Substitutions in a minibinder against the JHE-like toxin PirA

The starting design was a 67-residue minibinder whose three helices sat against a loop-rich surface of PirA, a JHE-like toxin from Xenorhabdus. Nothing here was measured: the structures and the effects on binding were all computed.

Target sequence: MITININVNGNDVTGTNNNEPTPVSTTYGPNTPASEPPVVSNYSDITIEPHSSVQATRIDTPVIPEARPDYYVANSGPAPSVRAVFYWSHSFTSEWFESSSITVKAGEDGILKAPGNSLYYSKVVIYNDTDKRAFVTGYNK

Starting binder sequence: QSELDKKYFEIMYRVGMEVVAEFAKERGISSEEFIYRMKKDPALYDRAANRVHYLSKKEAAEWLANQ

Predicted complex (target, then binder):
């Protein structure tokens, strides 16, 4: 499944952005950190170009906050490392806050821990700040 | 900022519960039943979320103005 999050903003009052079966609105909640990051659904295979990033997940629960799953990340290379970051936000601001991050070297894997509290908005972004393409396996645990 | 984030969460949470109760009352159902319906109806969820955002932002702005 592929989820696309688009923030078209301009006005304070925005909709919700949730996956199925919940409603999805790209006008509520904060802007995605990159101007147009690709959104990849829960597919296990992610390709990240050099000096780029991918929004691996986006989960919006704007009315009743909900717990978030941890996120598994494996780096197959050839990029020597990638950095996965868990972001969260409040439902009426455009700011994203980092909760946690991990660096995963080529040939290794790790678990990006979700915070323990319920959240309104969250996303995982995986950064490839290297000169080589990254092939990453990732999914919500 | 930890203290500010706690306040925003408090506002969002209370407003969210009030909006659910308001929508449930209008429909003659319990809040629990409204939440169930909302999660199965994207348009209804969106309307509830819009109200939560509007009221929460307004209250947060009023709180900030008084600090």
């Amino acid at each position: 499944m592929i989820t696309i999050n688009i923030n078209v903003n301009g006005n304070d009052v925005t909709g919700t952005n949730n996956n199925e079966p919940t409603p999805v609105s790209t006008t509520y909640g904060p802007n995605t950190p990159a101007s147009e990051p690709p959104v990849v659904s829960n597919y296990s295979d992610i390709t990240i170009e050099p000096h780029s990033s991918v929004q691996a997940t986006r989960i919006d629960t704007p009315v009743i906050p909900e717990a978030r799953p941890d996120y598994y990340v494996a780096n197959s290379g050839p990029a020597p490392s990638v950095r996965a970051v868990f972001y969260w936000s409040h439902s009426f601001t455009s700011e994203w806050f980092e909760s946690s991050s991990i660096t995963v070297k080529a040939g290794e894997d790790g678990i990006l821990k979700a915070p323990g509290n319920s959240l309104y908005y969250s996303k995982v972004v995986i950064y490839n700040d290297t000169d080589k393409r990254a092939f990453v396996t990732g999914y919500n645990k | 900022q930890s203290e500010l984030d706690k306040k925003y969460f408090e506002i969002m949470y209370r407003v969210g519960m009030e909006v659910v109760a308001e929508f449930a009352k209008e429909r003659g159902i319990s809040s629990e039943e409204f939440i169930y319906r909302m999660k199965k109806d994207p348009a209804l969820y969106d309307r509830a979320a819009n109200r939560v955002h509007y009221l929460s932002k307004k209250e947060a702005a009023e709180w900030l103005a008084n600090q």

Helix 1 lay along target H90, S91, F92 and Y120, with binder Y13 and M17 reaching the target's P62–E66 loop. Helix 2 met the same loop, and helix 3 spanned target P62, V63, Y28, Y121 and F92. Each variant was built on and compared with the reference, meaning the best design up to that point.

1. When K57R was put into the binder, predicted affinity fell. The lysine, on helix 3, had rested against target F92, whereas arginine only grazed target T27. The binder shifted, gaining contacts with target W88 and Y28 but losing the one between its M12 and target S91. The shared positive charge apparently did not make up for the lost packing on an aromatic ring.

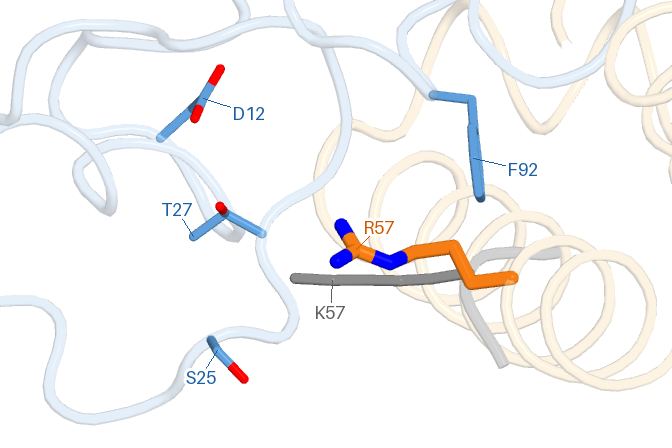
K57R, with the old side chain in gray, the new one in orange and target residues, including T27 and F92, in blue. Here and below, any dashes link polar atoms that lie close in one sampled model; a bond that most other predictions lack is treated as absent in the text.

2. On introducing K39A, we saw far looser binding in the prediction. K39, on helix 2, had formed a salt bridge with target E66, which alanine cannot make. The variant could not be placed reliably on the target, suggesting that this charge pair helped to anchor the helix.

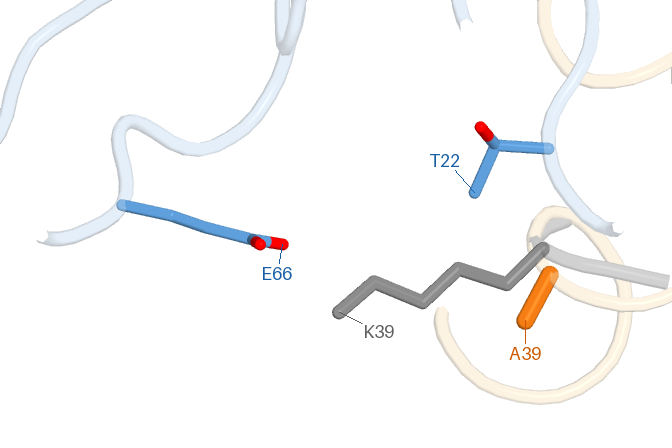
K39A laid onto the reference pose, with target T22 and E66.

3. The A48G variant's affinity was estimated to be far lower than that of the reference. A48, on helix 3, had only brushed target V63, yet no dependable binding arrangement emerged with glycine. So small a contact does not explain the result, though glycine may have destabilized the helix.

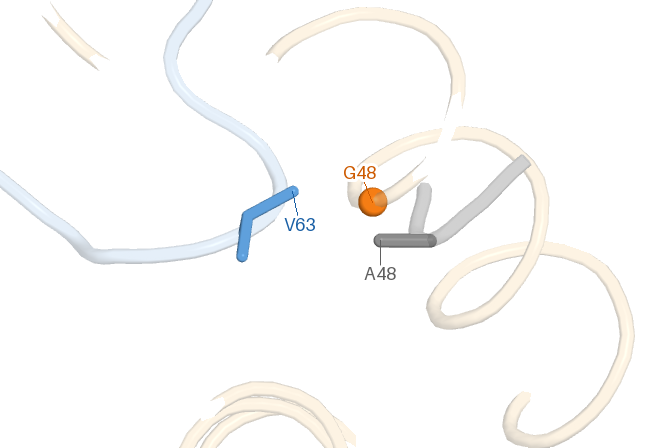
A48G beside target V63.

4. With G16A, Y45Q and H53A in the binder, predicted affinity dropped sharply. Binder G16 had been just within reach of target V63, while Y45 had covered target P23, P62 and V63. Binder H53 had leaned on target Y28 and hydrogen-bonded to target Y121. The variant's placement was uncertain, and the loss of either ring or crowding at position 16 could have been responsible.

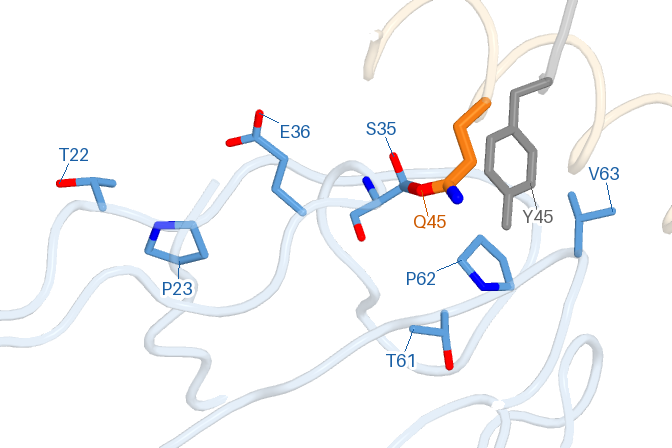
Y45Q among target residues including P23, P62 and V63.

5. Introducing N50W gave tighter modelled binding. The asparagine, on helix 3, had touched and hydrogen-bonded to target Y28. Tryptophan gave up that bond but lay against both Y28 and P23 of the target, plausibly burying more nonpolar surface. The binder also moved, and its H53 gained a hydrogen bond to the backbone of target G29. This variant became the reference.

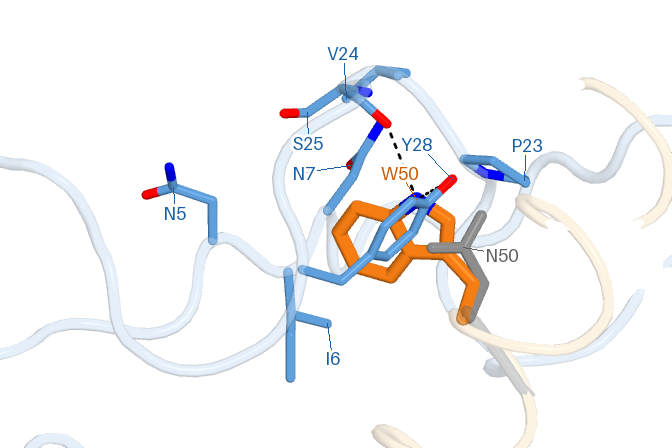
N50W near target P23 and Y28, with the old binder laid onto the new pose.

6. Affinity with Y45W and A48Y was estimated to be far below that of the reference. Binder Y45 had sat on target P62 and V63, with A48 at the edge of that valine. No convincing complex was obtained. Two enlarged side chains may have crowded this loop, but their effects were not separated.

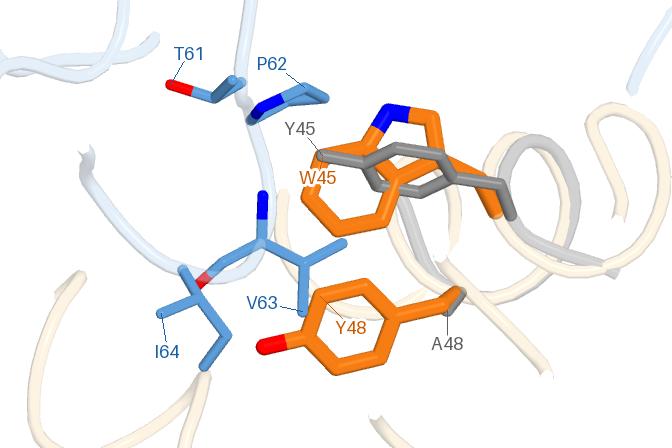
Y45W and A48Y laid onto the reference pose, with target T61 to I64.

7. When D5N and M12K went into helix 1, predicted affinity rose. Binder N5 kept the aspartate's contacts with target H90 and F97 and added a hydrogen bond to H90. Binder M12 had lain against target S91 and Y120. Lysine instead packed against target F92 and Y120 and hydrogen-bonded to target S91, Y121 and the H90 backbone. Its hydrocarbon stem and polar tip seemed suited to this mixed site, although either substitution could have supplied the gain. The binder shifted, losing contact with target T93 and the bond to target G29. Both substitutions were carried forward.

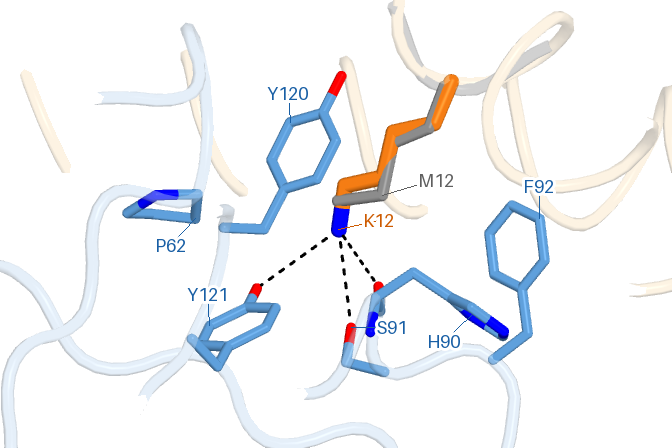
M12K among target H90, S91, F92, Y120 and Y121, with the old binder laid onto the new pose.

8. On introducing K12R, Y13I and S56D, we saw much looser computed binding. Arginine gained a hydrogen bond to the backbone of target P62 but lost target S91 and F92. Binder Y13 had rested on target P65 and made a backbone hydrogen bond with target Y120, whereas isoleucine merely skimmed Y120. Aspartate lost the serine's contact with target F92, a poor partner for a negative charge. Binder N5 and Y8 also lost contacts as the pose moved, and no single cause could be assigned.

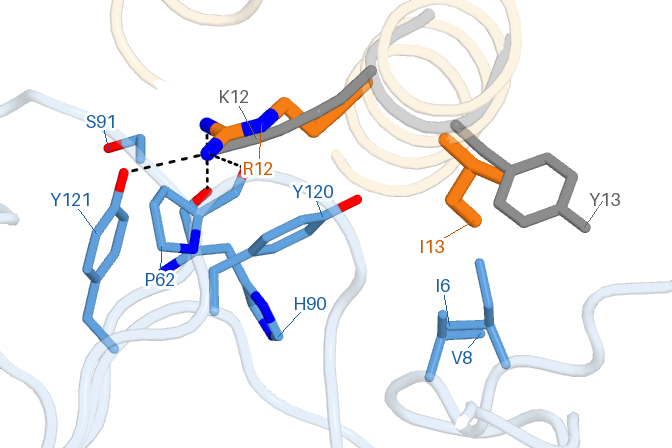
K12R and Y13I near target P62, H90, S91, Y120 and Y121, with the old binder laid onto the new pose.

9. With K12R alone, affinity was estimated to be lower than that of the reference. Arginine bonded to the backbones of target P62 and H90 and stayed against target Y120, but gave up lysine's contacts with target S91, F92 and Y121. Binder N5 lost its bond to target H90 and its contact with F97, and binder Y8 left target F92. The broader guanidinium group probably fitted only by displacing helix 1.

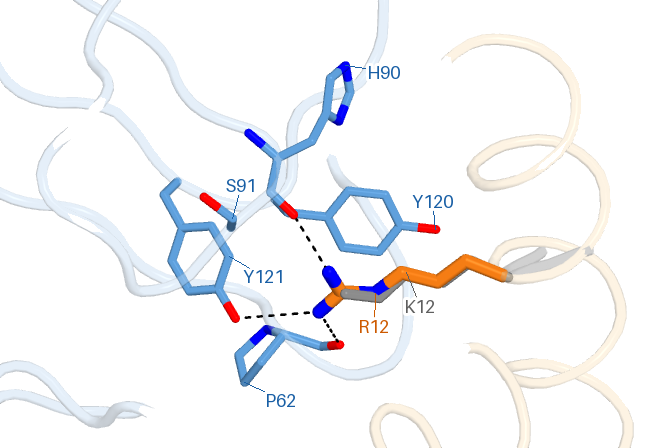
K12R near target P62, H90, S91, Y120 and Y121, with the old binder laid onto the new pose.

10. Putting Y13A and K40A into the binder lowered predicted affinity greatly. Alanine at 13 lost both the packing on target P65 and the backbone bond with target Y120, and binder N5 and Y8 again shed contacts. Position 40 had no lasting target contact before or after, which made Y13A the likelier cause without isolating it.

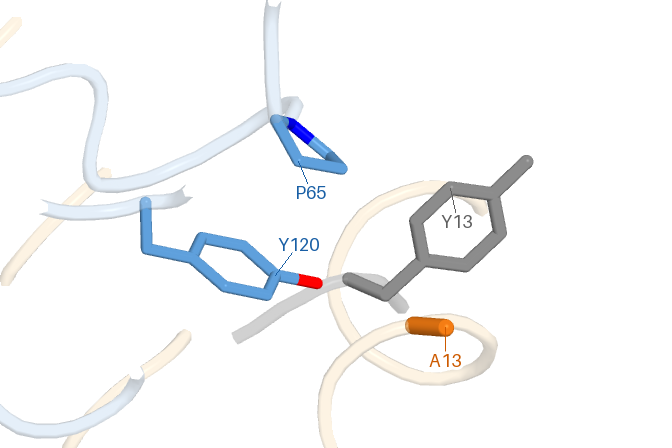
Y13A with target P65 and Y120.

11. Introducing Y13I and A60L gave far looser modelled binding. Isoleucine kept the backbone bond with target Y120 this time but did not reach target P65. Leucine, though larger, lost the contact that binder A60 had made with target F92. The shifted binder also lost the N5 bond to target H90 and the Y8 contact with target F92. Either substitution may have unseated it.

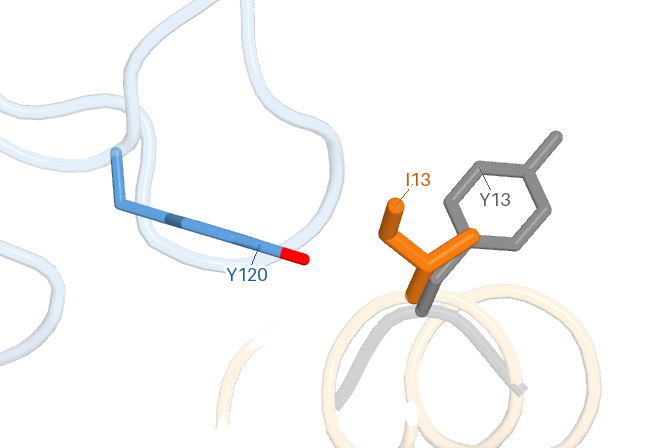
Y13I beside target Y120, with the old binder laid onto the new pose.

12. The affinity of the variant carrying Y45E, D46E and W50N was estimated to be higher than that of the reference. Glutamate at 45 kept the contact with target P62 but not V63. Positions 46 and 50 had no stable target contact before or after, the tryptophan having already lost its earlier packing. The pose shifted, and binder V20 eased away from target I64. These contacts do not explain the gain. All three substitutions were kept, returning position 50 to asparagine.

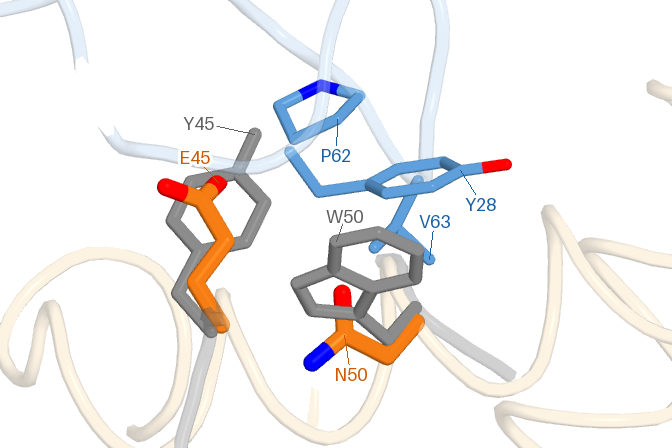
Y45E and W50N with target Y28, P62 and V63, the old binder laid onto the new pose.

13. When Y13A was put in alone, predicted affinity fell steeply. Alanine lost target P65 and the backbone bond with target Y120, while binder N5 came away from target W88 and H90. Renewed packing of binder V20 on target I64 did not compensate. The tyrosine probably held helix 1 in register across two target loops.

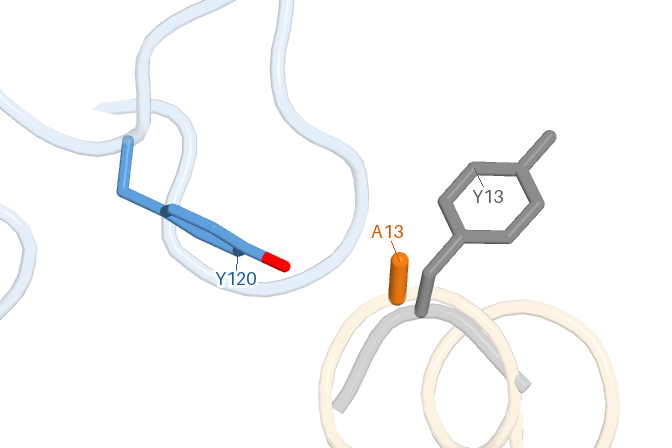
Y13A beside target Y120, with the old binder laid onto the new pose.

14. On introducing F9W and Y13V, we saw much looser predicted binding. Binder F9 had nestled among target W88, H90 and Y120, of which tryptophan retained only Y120. Valine kept the backbone bond with target Y120 but lost target P65, and binder N5 and K12 lost contacts too. The result fitted a need for tyrosine at 13, though the larger ring at 9 may have contributed.

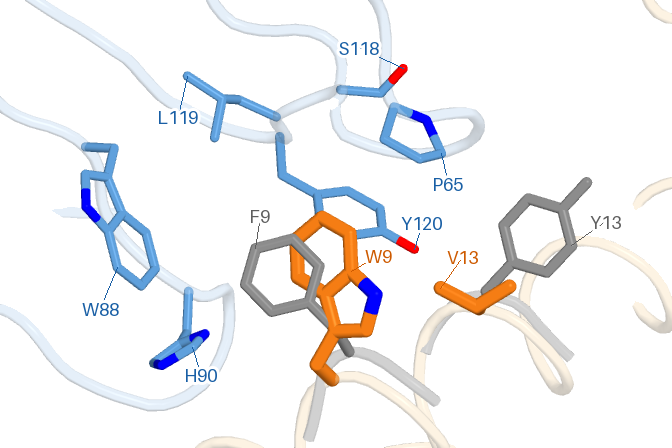
F9W and Y13V among target residues including P65, W88, H90 and Y120.

15. Affinity with F9V and M17S was estimated to be far below that of the reference. Valine reached only target H90, losing W88 and Y120, and serine lost methionine's contact with target I64. Binder N5, Y8 and K12 each lost a contact as well. Both substitutions removed nonpolar bulk, a plausible cause, but their shares were unknown.

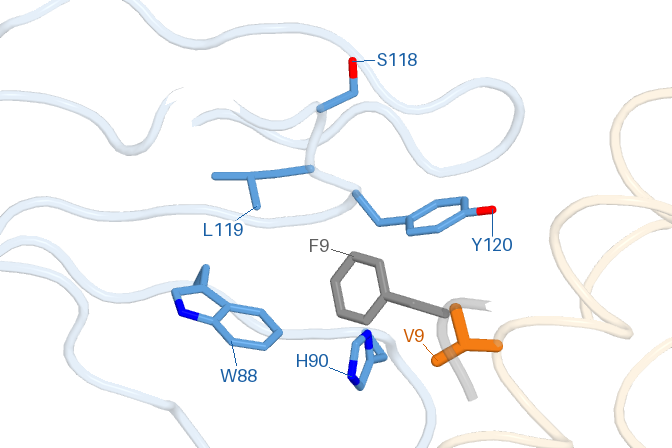
F9V near target W88, H90 and Y120.

16. When Y8M, V20W and H53E were put into the binder, predicted affinity fell by a wide margin. Methionine lost the tyrosine's contacts with target H90 and F92. Tryptophan settled on target I64, which valine had only grazed. Glutamate exchanged histidine's hydrogen bond and packing with target Y121 for contact with target F92. Binder N5 and K12 lost their bonds to target H90 and S91, respectively. Together, these losses seemingly outweighed the added packing.

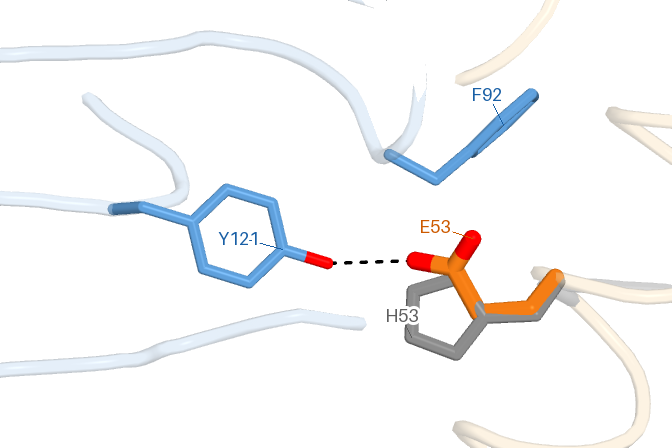
H53E with target F92 and Y121, the old binder laid onto the new pose.

The best design overall was variant 12, which differed from the start by D5N, M12K, Y45E and D46E. It was predicted to bind far better than the starting design, and its interface was modelled with confidence.

Final binder sequence: QSELNKKYFEIKYRVGMEVVAEFAKERGISSEEFIYRMKKDPALEERAANRVHYLSKKEAAEWLANQ

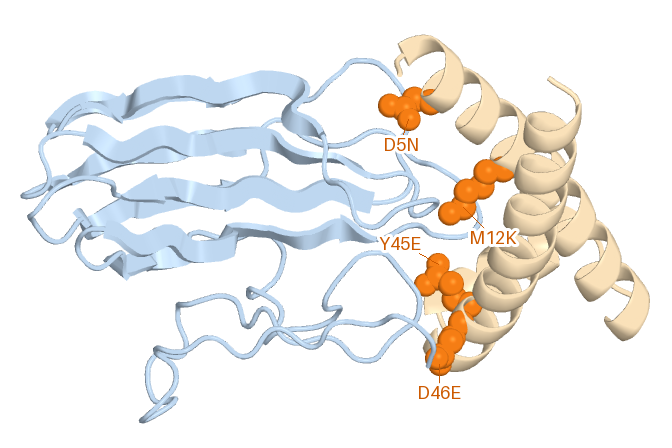
The final complex, with the target in pale blue, the binder in pale orange and the side chains that differ from the start as orange spheres.

The predictions favored a binder with helix 1 seated on the target's aromatic patch. Single substitutions supported tyrosine over alanine at 13, spanning target P65 and Y120, and lysine over arginine at 12, bonding to target H90 and S91. They also supported K39 opposite target E66, K57 against target F92, and alanine over glycine at 48. Combined substitutions pointed less directly to a hydrogen-bonding amide at 5, aromatic Y8 and F9, a nonpolar residue at 17 for target I64, and H53 for target Y121. Binder positions 45 and 50 did not need aromatic rings. The changes to avoid, on these predictions, were shrinking Y13, removing the K39 salt bridge, placing glycine at 48 and exchanging K12 or K57 for arginine.